# Shaping a nanobody against a DUF2147 protein

The target was a DUF2147 domain-containing protein from Pseudomonadota.

Target sequence: MRAIQTFALLAAILPSLALAQASPVGRWKTIDDETGKVKSIVEITESGGKLRGQVVEILQSDRGPNPTCDKCKGANKDKPIKGMTILWDLVQGGDGWEGGTILDPAKGKTYRSKAKLIDANRLGVSGCVAFICREQVWVRE

Starting nanobody, numbered sequentially along the chain: QVQLVETGGGLVQPGGSLRLSCTASGFAVRRYYMTWYRQAPGKQRELVAVIYSGGGRTNYTDSVRGRFTISRDNTKNMVYLQMNSLKPEDTAVYYCNVFMHDSWGQGTQVTVSS

Co-folded model of the target and the binder:
Amino acid sequence: MRAIQTFALLAAILPSLALAQASPVGRWKTIDDETGKVKSIVEITESGGKLRGQVVEILQSDRGPNPTCDKCKGANKDKPIKGMTILWDLVQGGDGWEGGTILDPAKGKTYRSKAKLIDANRLGVSGCVAFICREQVWVRE
Amino acid sequence: QVQLVETGGGLVQPGGSLRLSCTASGFAVRRYYMTWYRQAPGKQRELVAVIYSGGGRTNYTDSVRGRFTISRDNTKNMVYLQMNSLKPEDTAVYYCNVFMHDSWGQGTQVTVSS
């Protein structure tokens, strides 16, 4: 009486693959190249296969504790930089993430962006103009 | 304050050569990506050449590759653009700048006999 189909436990465990591949998702320190001090914390999230980065903390500011984007255009004009989305539309491709945009709130300017994990705790984030990219290294909090 | 002064432009025949100079003050050219841009009449400013920070690595837009050479002299705090095999389409005002810096000098006019 009765064969019960037990879906056998192919616990196809891929924990080593999951552990070997870090993600850009999380909280990242942005570093002032001149002083070596942490300028801000950016939180990267993922939705619909796209990365988005939001300033969640301001740690260094020449313009007081609550700087605004006075040089921004459109919706970001005069908005607080804390809480602002500064990185968006990165999609997986190439050797990392590409096709995105980064905002420099100090200049109110956007640049084409790409990113790659250097390792689990270092993210290379680039702004590009024409055929030239400049990478900044963000450090996982 | 950052200042950049471009010199060395002039009138030249097709096939000729010019060397542009960029005198920098307020920063060390070795520490930054240094660029040359050009702007022809009625066109947007376009990136022509870059010399990367630290070393001597360079890159160029396709239309000048093999004809133009960017270089720098860290002792004199200067950046150069050697322009060979000049063509009428190279006619423009040429600007030196730090990559992504938003202030521009007067530039230097290059005119190739059209």

All structures and binding effects here were computed, and only experiments could confirm them.

## Step 1: Y33L and H101I

In the binder, Y33 of CDR1 rested against target I132 and R134, while H101 of CDR3 grazed target K107. With both swaps, the binder was predicted to bind far less avidly than the starting design, which remained the reference. No reliable pose emerged. Losing the aromatic ring may have mattered, but neither swap was tested alone.

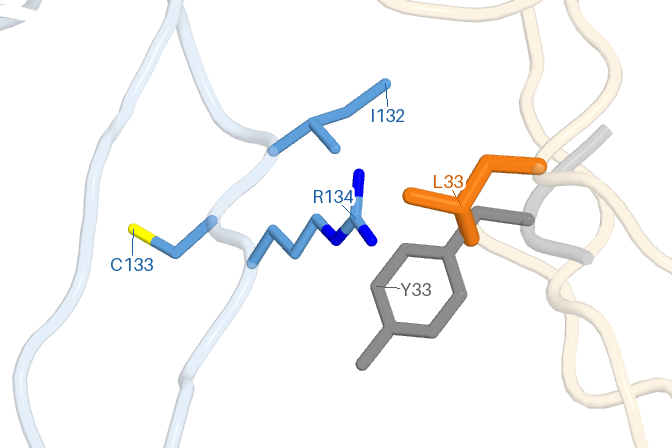
Y33L beside target I132, C133 and R134, with the old side chain gray, the new one orange and target residues blue. Dashes in these pictures mark polar contacts in a single prediction; a bond that most other predictions lack is treated as absent in the text.

## Step 2: D102F

In CDR3, D102 lay against target K109 and formed a salt bridge with it. When D102F was modeled, the complex was greatly destabilized, and its geometry became uncertain. Phenylalanine apparently gave up the charge pair without adequate compensation.

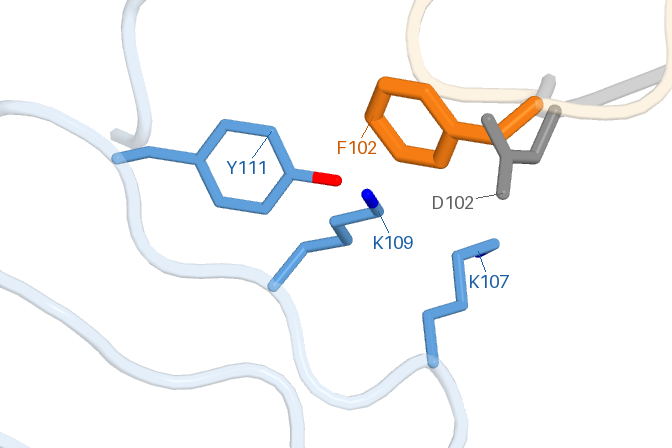
D102F with target K107, K109 and Y111.

## Step 3: M100S

M100 of CDR3 touched target Y111, G127 and V129, and its backbone hydrogen-bonded to target K107. The M100S variant was predicted to bind far worse. It could not be placed reliably, and serine was probably too short and polar for this largely nonpolar patch.

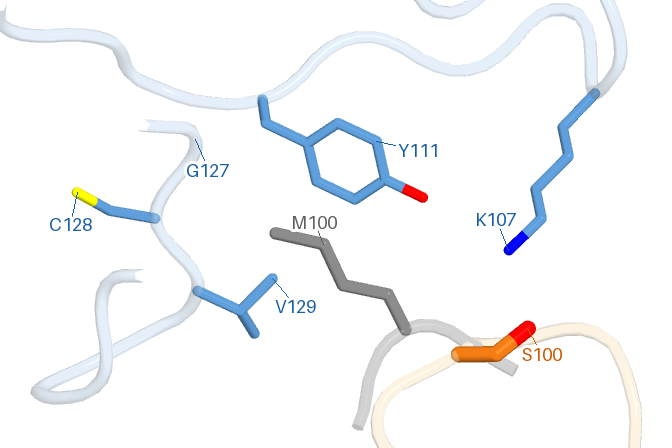
M100S laid onto the reference pose, with target K107, Y111 and G127 to V129.

## Step 4: M100L

Leucine next replaced the same methionine over target Y111, G127 and V129. Taken on its own, M100L appeared to strongly disfavor predicted binding, and gave no dependable pose. Leucine is also hydrophobic, so methionine's reach and unbranched flexibility likely mattered.

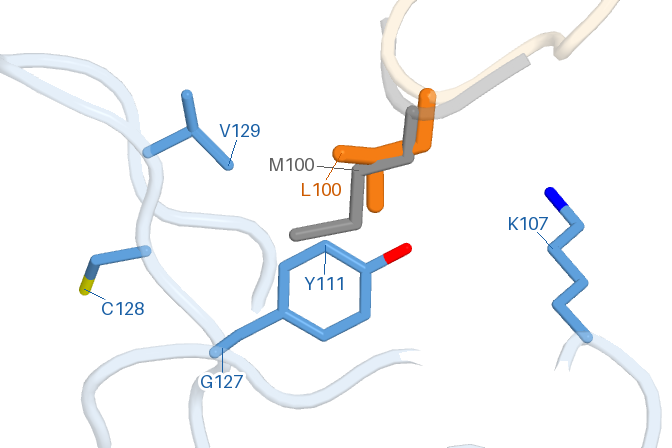
M100L with target K107, Y111 and G127 to V129.

## Step 5: D102S

Serine replaced the CDR3 aspartate paired with target K109. The prediction was that, should this swap be made, recognition would deteriorate sharply. No clear pose was found, and a small neutral side chain presumably offered nothing in exchange for the salt bridge.

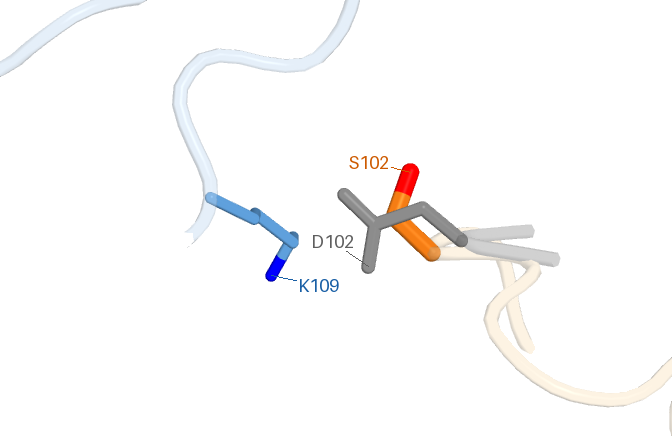
D102S with target K109.

## Step 6: T35R and D102E

T35 of CDR1 only brushed target I132, while binder D102 paired with target K109. With T35R and D102E, the binder was expected to bind much less avidly. Its placement was unresolved. A long, charged arginine might have crowded target I132, but this pair could not apportion blame.

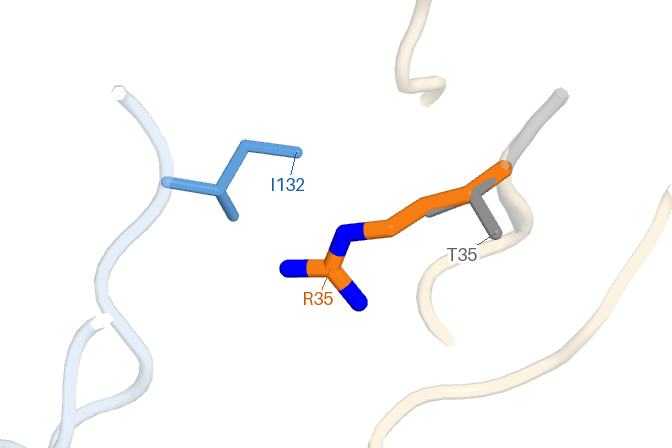
T35R laid onto the reference pose, with target I132.

## Step 7: D102E

This swap lengthened the acidic side chain facing target K109 by one carbon. When D102E was modeled alone, the complex was severely destabilized, again without a trustworthy pose. Negative charge was therefore insufficient, perhaps because the salt bridge depended on aspartate's shorter reach.

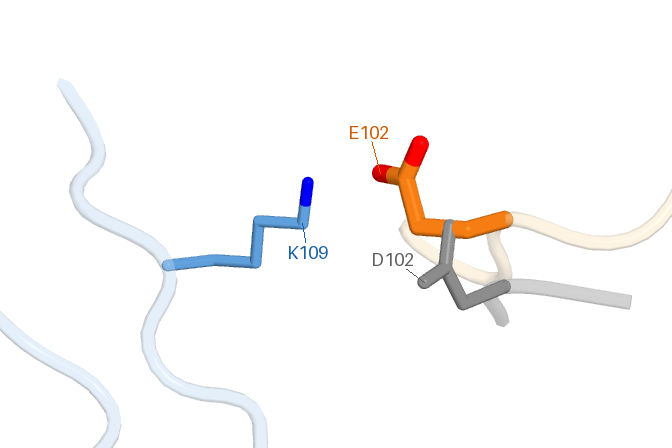
D102E with target K109.

## Step 8: S53N and D102W

S53 of CDR2 had no lasting target contact, and binder D102 held its salt bridge to target K109. The double variant was predicted to bind better and became the reference.

W102 lay against target K109, Y111 and V129 and hydrogen-bonded to Y111, while binder N59 gained contact with target I132. Tryptophan's broad ring system and NH donor may have repaid the lost salt bridge where phenylalanine could not. N53 made no steady contact, though its contribution could not be excluded.

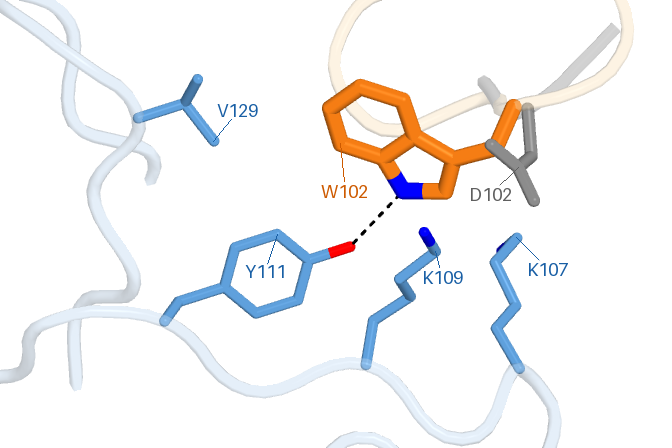
D102W with target K107, K109, Y111 and V129.

## Step 9: M34I

M34 of CDR1 made no persistent contact with the target. Taken on its own, M34I appeared to favor predicted binding, and it was carried into the reference.

I34 also stayed off the target, and two contacts disappeared: binder N59 with target I132, and binder M100 with target V129. The contacts did not explain the gain. This position usually faces the nanobody core, so isoleucine may have adjusted the support beneath CDR1.

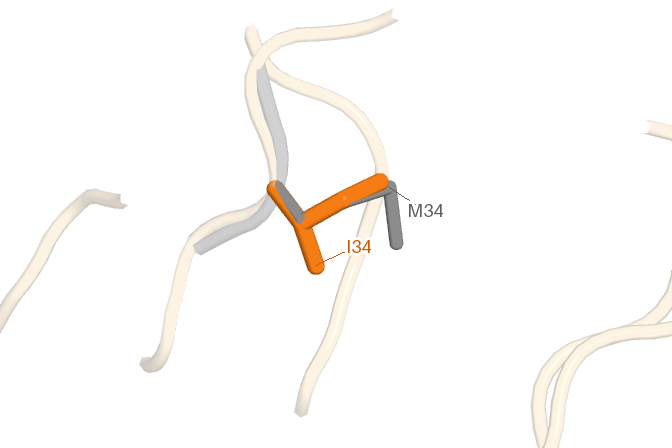
M34I, with no target residue near enough to draw.

## Step 10: Y33S and F99G

Binder Y33 and the CDR3 residue F99 both leaned on target I132 and R134, and F99 also reached target V129. Should both swaps be made, recognition was expected to deteriorate greatly. No credible pose remained, plausibly because removing two rings stripped away much of the packing around target I132.

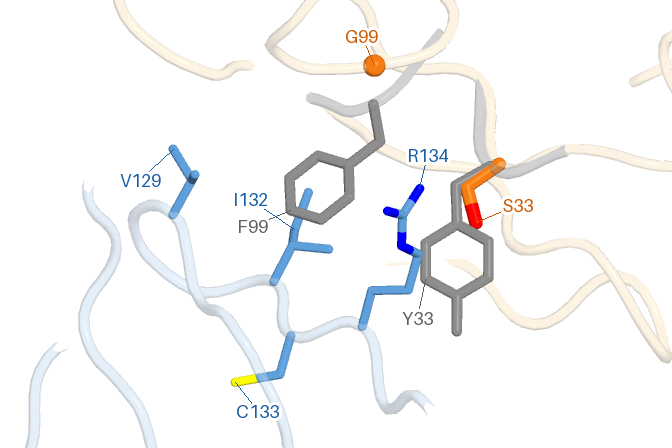
Y33S and F99G laid onto the reference pose, with target V129 and I132 to R134.

## Step 11: Y33W and H101D

Binder Y33 covered target I132 and R134, while binder H101 skimmed target K107. With Y33W and H101D, the binder was predicted to bind more avidly, and both swaps entered the reference.

W33 kept tyrosine's partners and added target C133, whereas D101 had no stable contact. Binder N59 regained target I132, and binder M100 again touched target V129 and made its backbone hydrogen bond to target K107. Binder Y32 lost a hydrogen bond to target E34, and binder L47 left target A130. The larger ring was a plausible source of the gain, but its effect was not isolated.

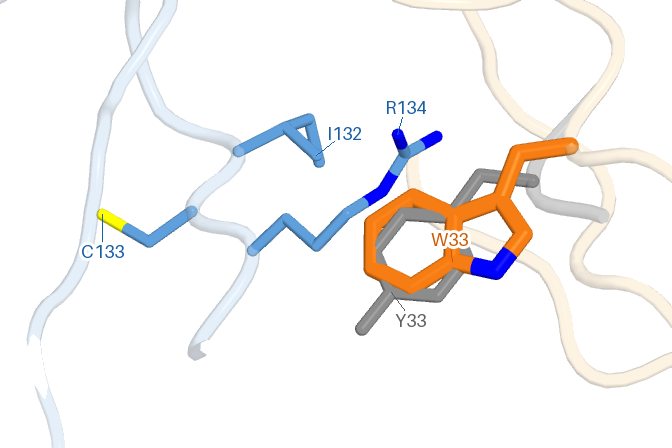
Y33W with target I132, C133 and R134.

## Step 12: D101Q

Glutamine replaced D101, a CDR3 residue with no regular target partner. When D101Q was modeled, the complex was essentially unaffected, so the reference kept aspartate. Q101 only grazed target K107, suggesting a peripheral position where negative charge was unnecessary.

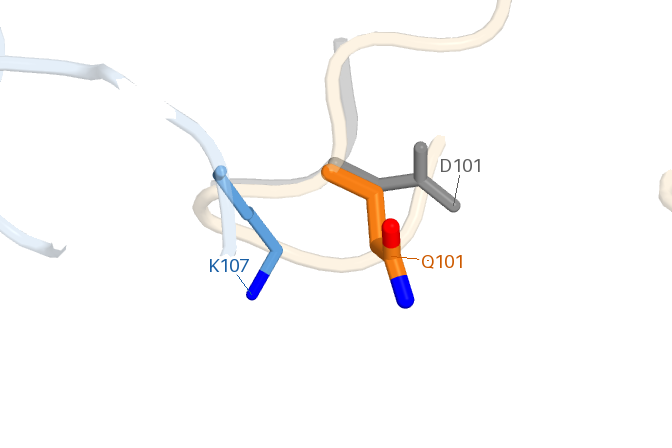
D101Q with target K107.

## Step 13: F99A

Binder F99 spanned target V129, I132 and R134. The F99A variant was computed to bind far worse and had no well-defined pose. Alanine's methyl group probably could not fill the space against two hydrophobic residues and the arginine side chain.

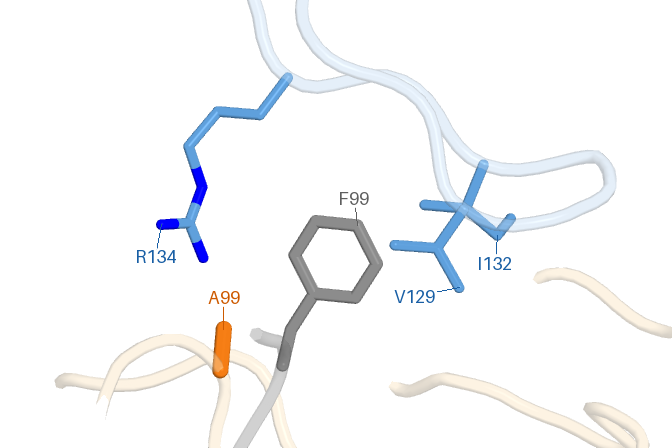
F99A laid onto the reference pose, with target V129, I132 and R134.

## Step 14: N59G and F99Y

N59 of CDR2 touched target F131 and I132, and binder F99 met target V129, I132 and R134. Taken together, the swaps appeared to weigh heavily against predicted binding, and left the pose uncertain. Glycine may have removed useful packing, or tyrosine's hydroxyl may have fitted poorly in nonpolar surroundings.

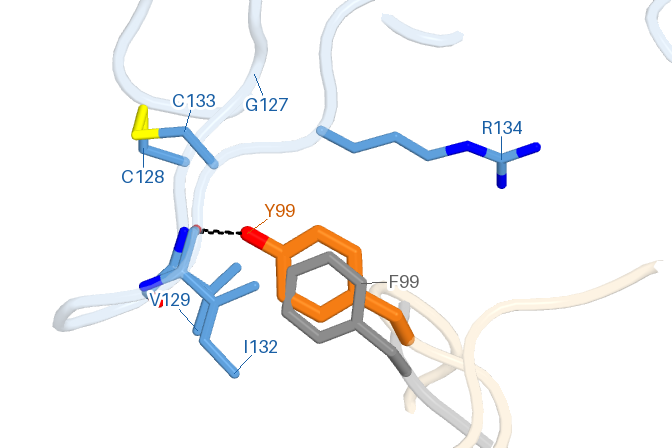
F99Y with target G127 to V129 and I132 to R134.

## Step 15: M100W

Tryptophan replaced the CDR3 methionine lying across target Y111, G127 and V129. Should this swap be made, the prediction ran, recognition would deteriorate sharply.

W100 still touched target Y111 and G127 and reached R134, but lost V129 and the backbone hydrogen bond to target K107. The rigid, bulky ring likely shifted the loop out of position.

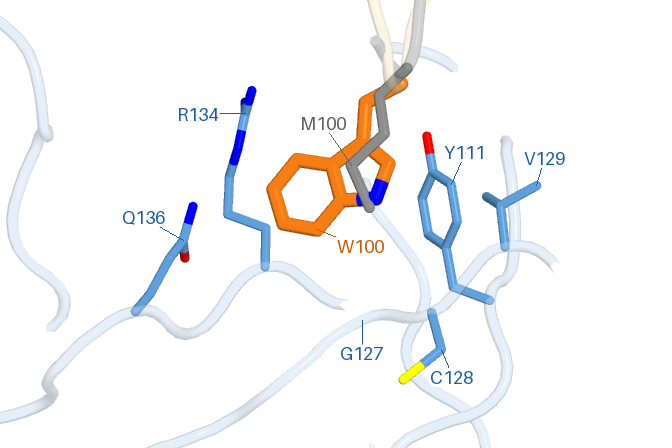
M100W with target Y111, G127 to V129, R134 and Q136.

## Step 16: M100G

Glycine removed the binder side chain that met target Y111, G127 and V129. With M100G, the binder was expected to bind far less avidly.

The backbone hydrogen bond to target K107 survived, but the residue's packing vanished. Binder W33 and N59 also lost target I132, although binder L47 regained target A130. The backbone bond apparently could not stand in for a well-fitted side chain.

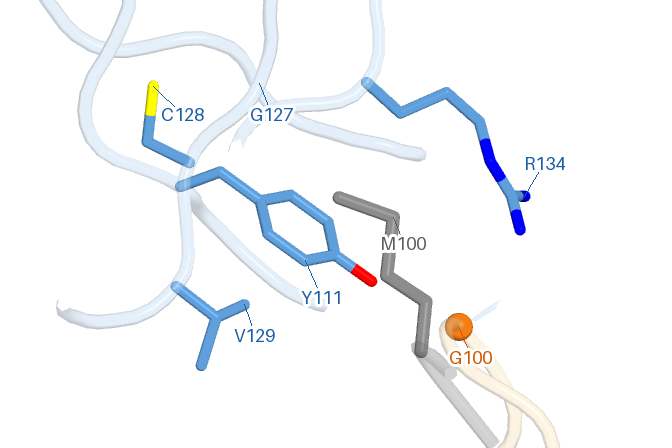
M100G with target Y111, G127 to V129 and R134.

## Step 17: W33N and N53S

Binder W33 lay over target I132, C133 and R134, while binder N53, here returned to serine, had no consistent contact. When the pair was modeled, the complex was greatly destabilized, with no reliable pose. Trading a broad ring for a small amide was the likelier cause, though the swaps were not separated.

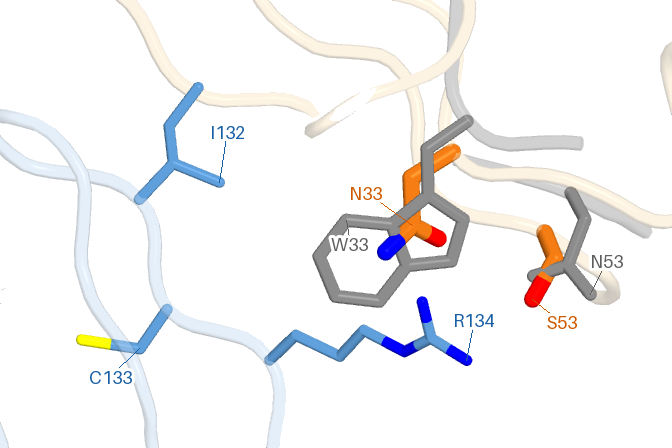
W33N and N53S with target I132, C133 and R134.

## What the predictions favored

The best design was the reference from step 11. It carried Y33W, M34I, S53N, H101D and D102W, and was predicted to bind far better than the start, with a confidently modeled interface.

Final sequence: QVQLVETGGGLVQPGGSLRLSCTASGFAVRRYWITWYRQAPGKQRELVAVIYNGGGRTNYTDSVRGRFTISRDNTKNMVYLQMNSLKPEDTAVYYCNVFMDWSWGQGTQVTVSS

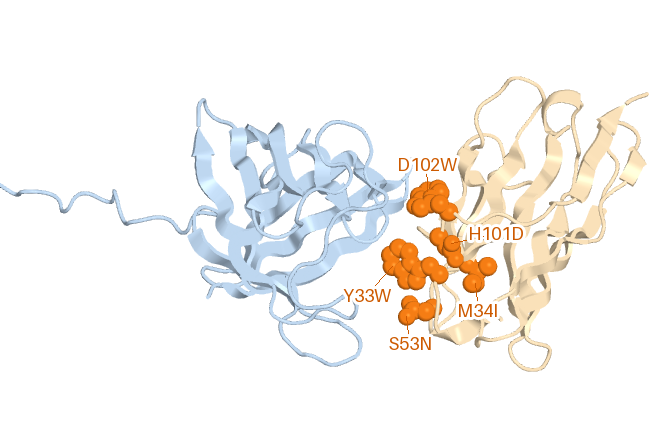
The final complex, with the target pale blue, the binder pale orange and side chains changed from the start as orange spheres.

The predictions favored broad, closely fitted packing over the target's strands. Around target V129, I132 and R134, that meant a large aromatic at binder position 33, with tryptophan in the best design, and phenylalanine at 99. Binder L47, V50, N59 and T61 extended the cover over target F131 and I132, though none was varied alone.

Near target Y111, binder position 100 favored flexible methionine over every smaller, branched or bulkier replacement tried. Position 102 did best with tryptophan, introduced alongside S53N, which combined packing with a hydrogen bond. Away from the main contacts, isoleucine was preferred at binder position 34, and 101 accepted aspartate or glutamine.

The predictions argued against shrinking the binder's rings at 33 or 99, replacing M100, or putting phenylalanine, serine or glutamate at 102. Matching charge or hydrophobicity was not enough at this interface, where side-chain shape also seemed to matter.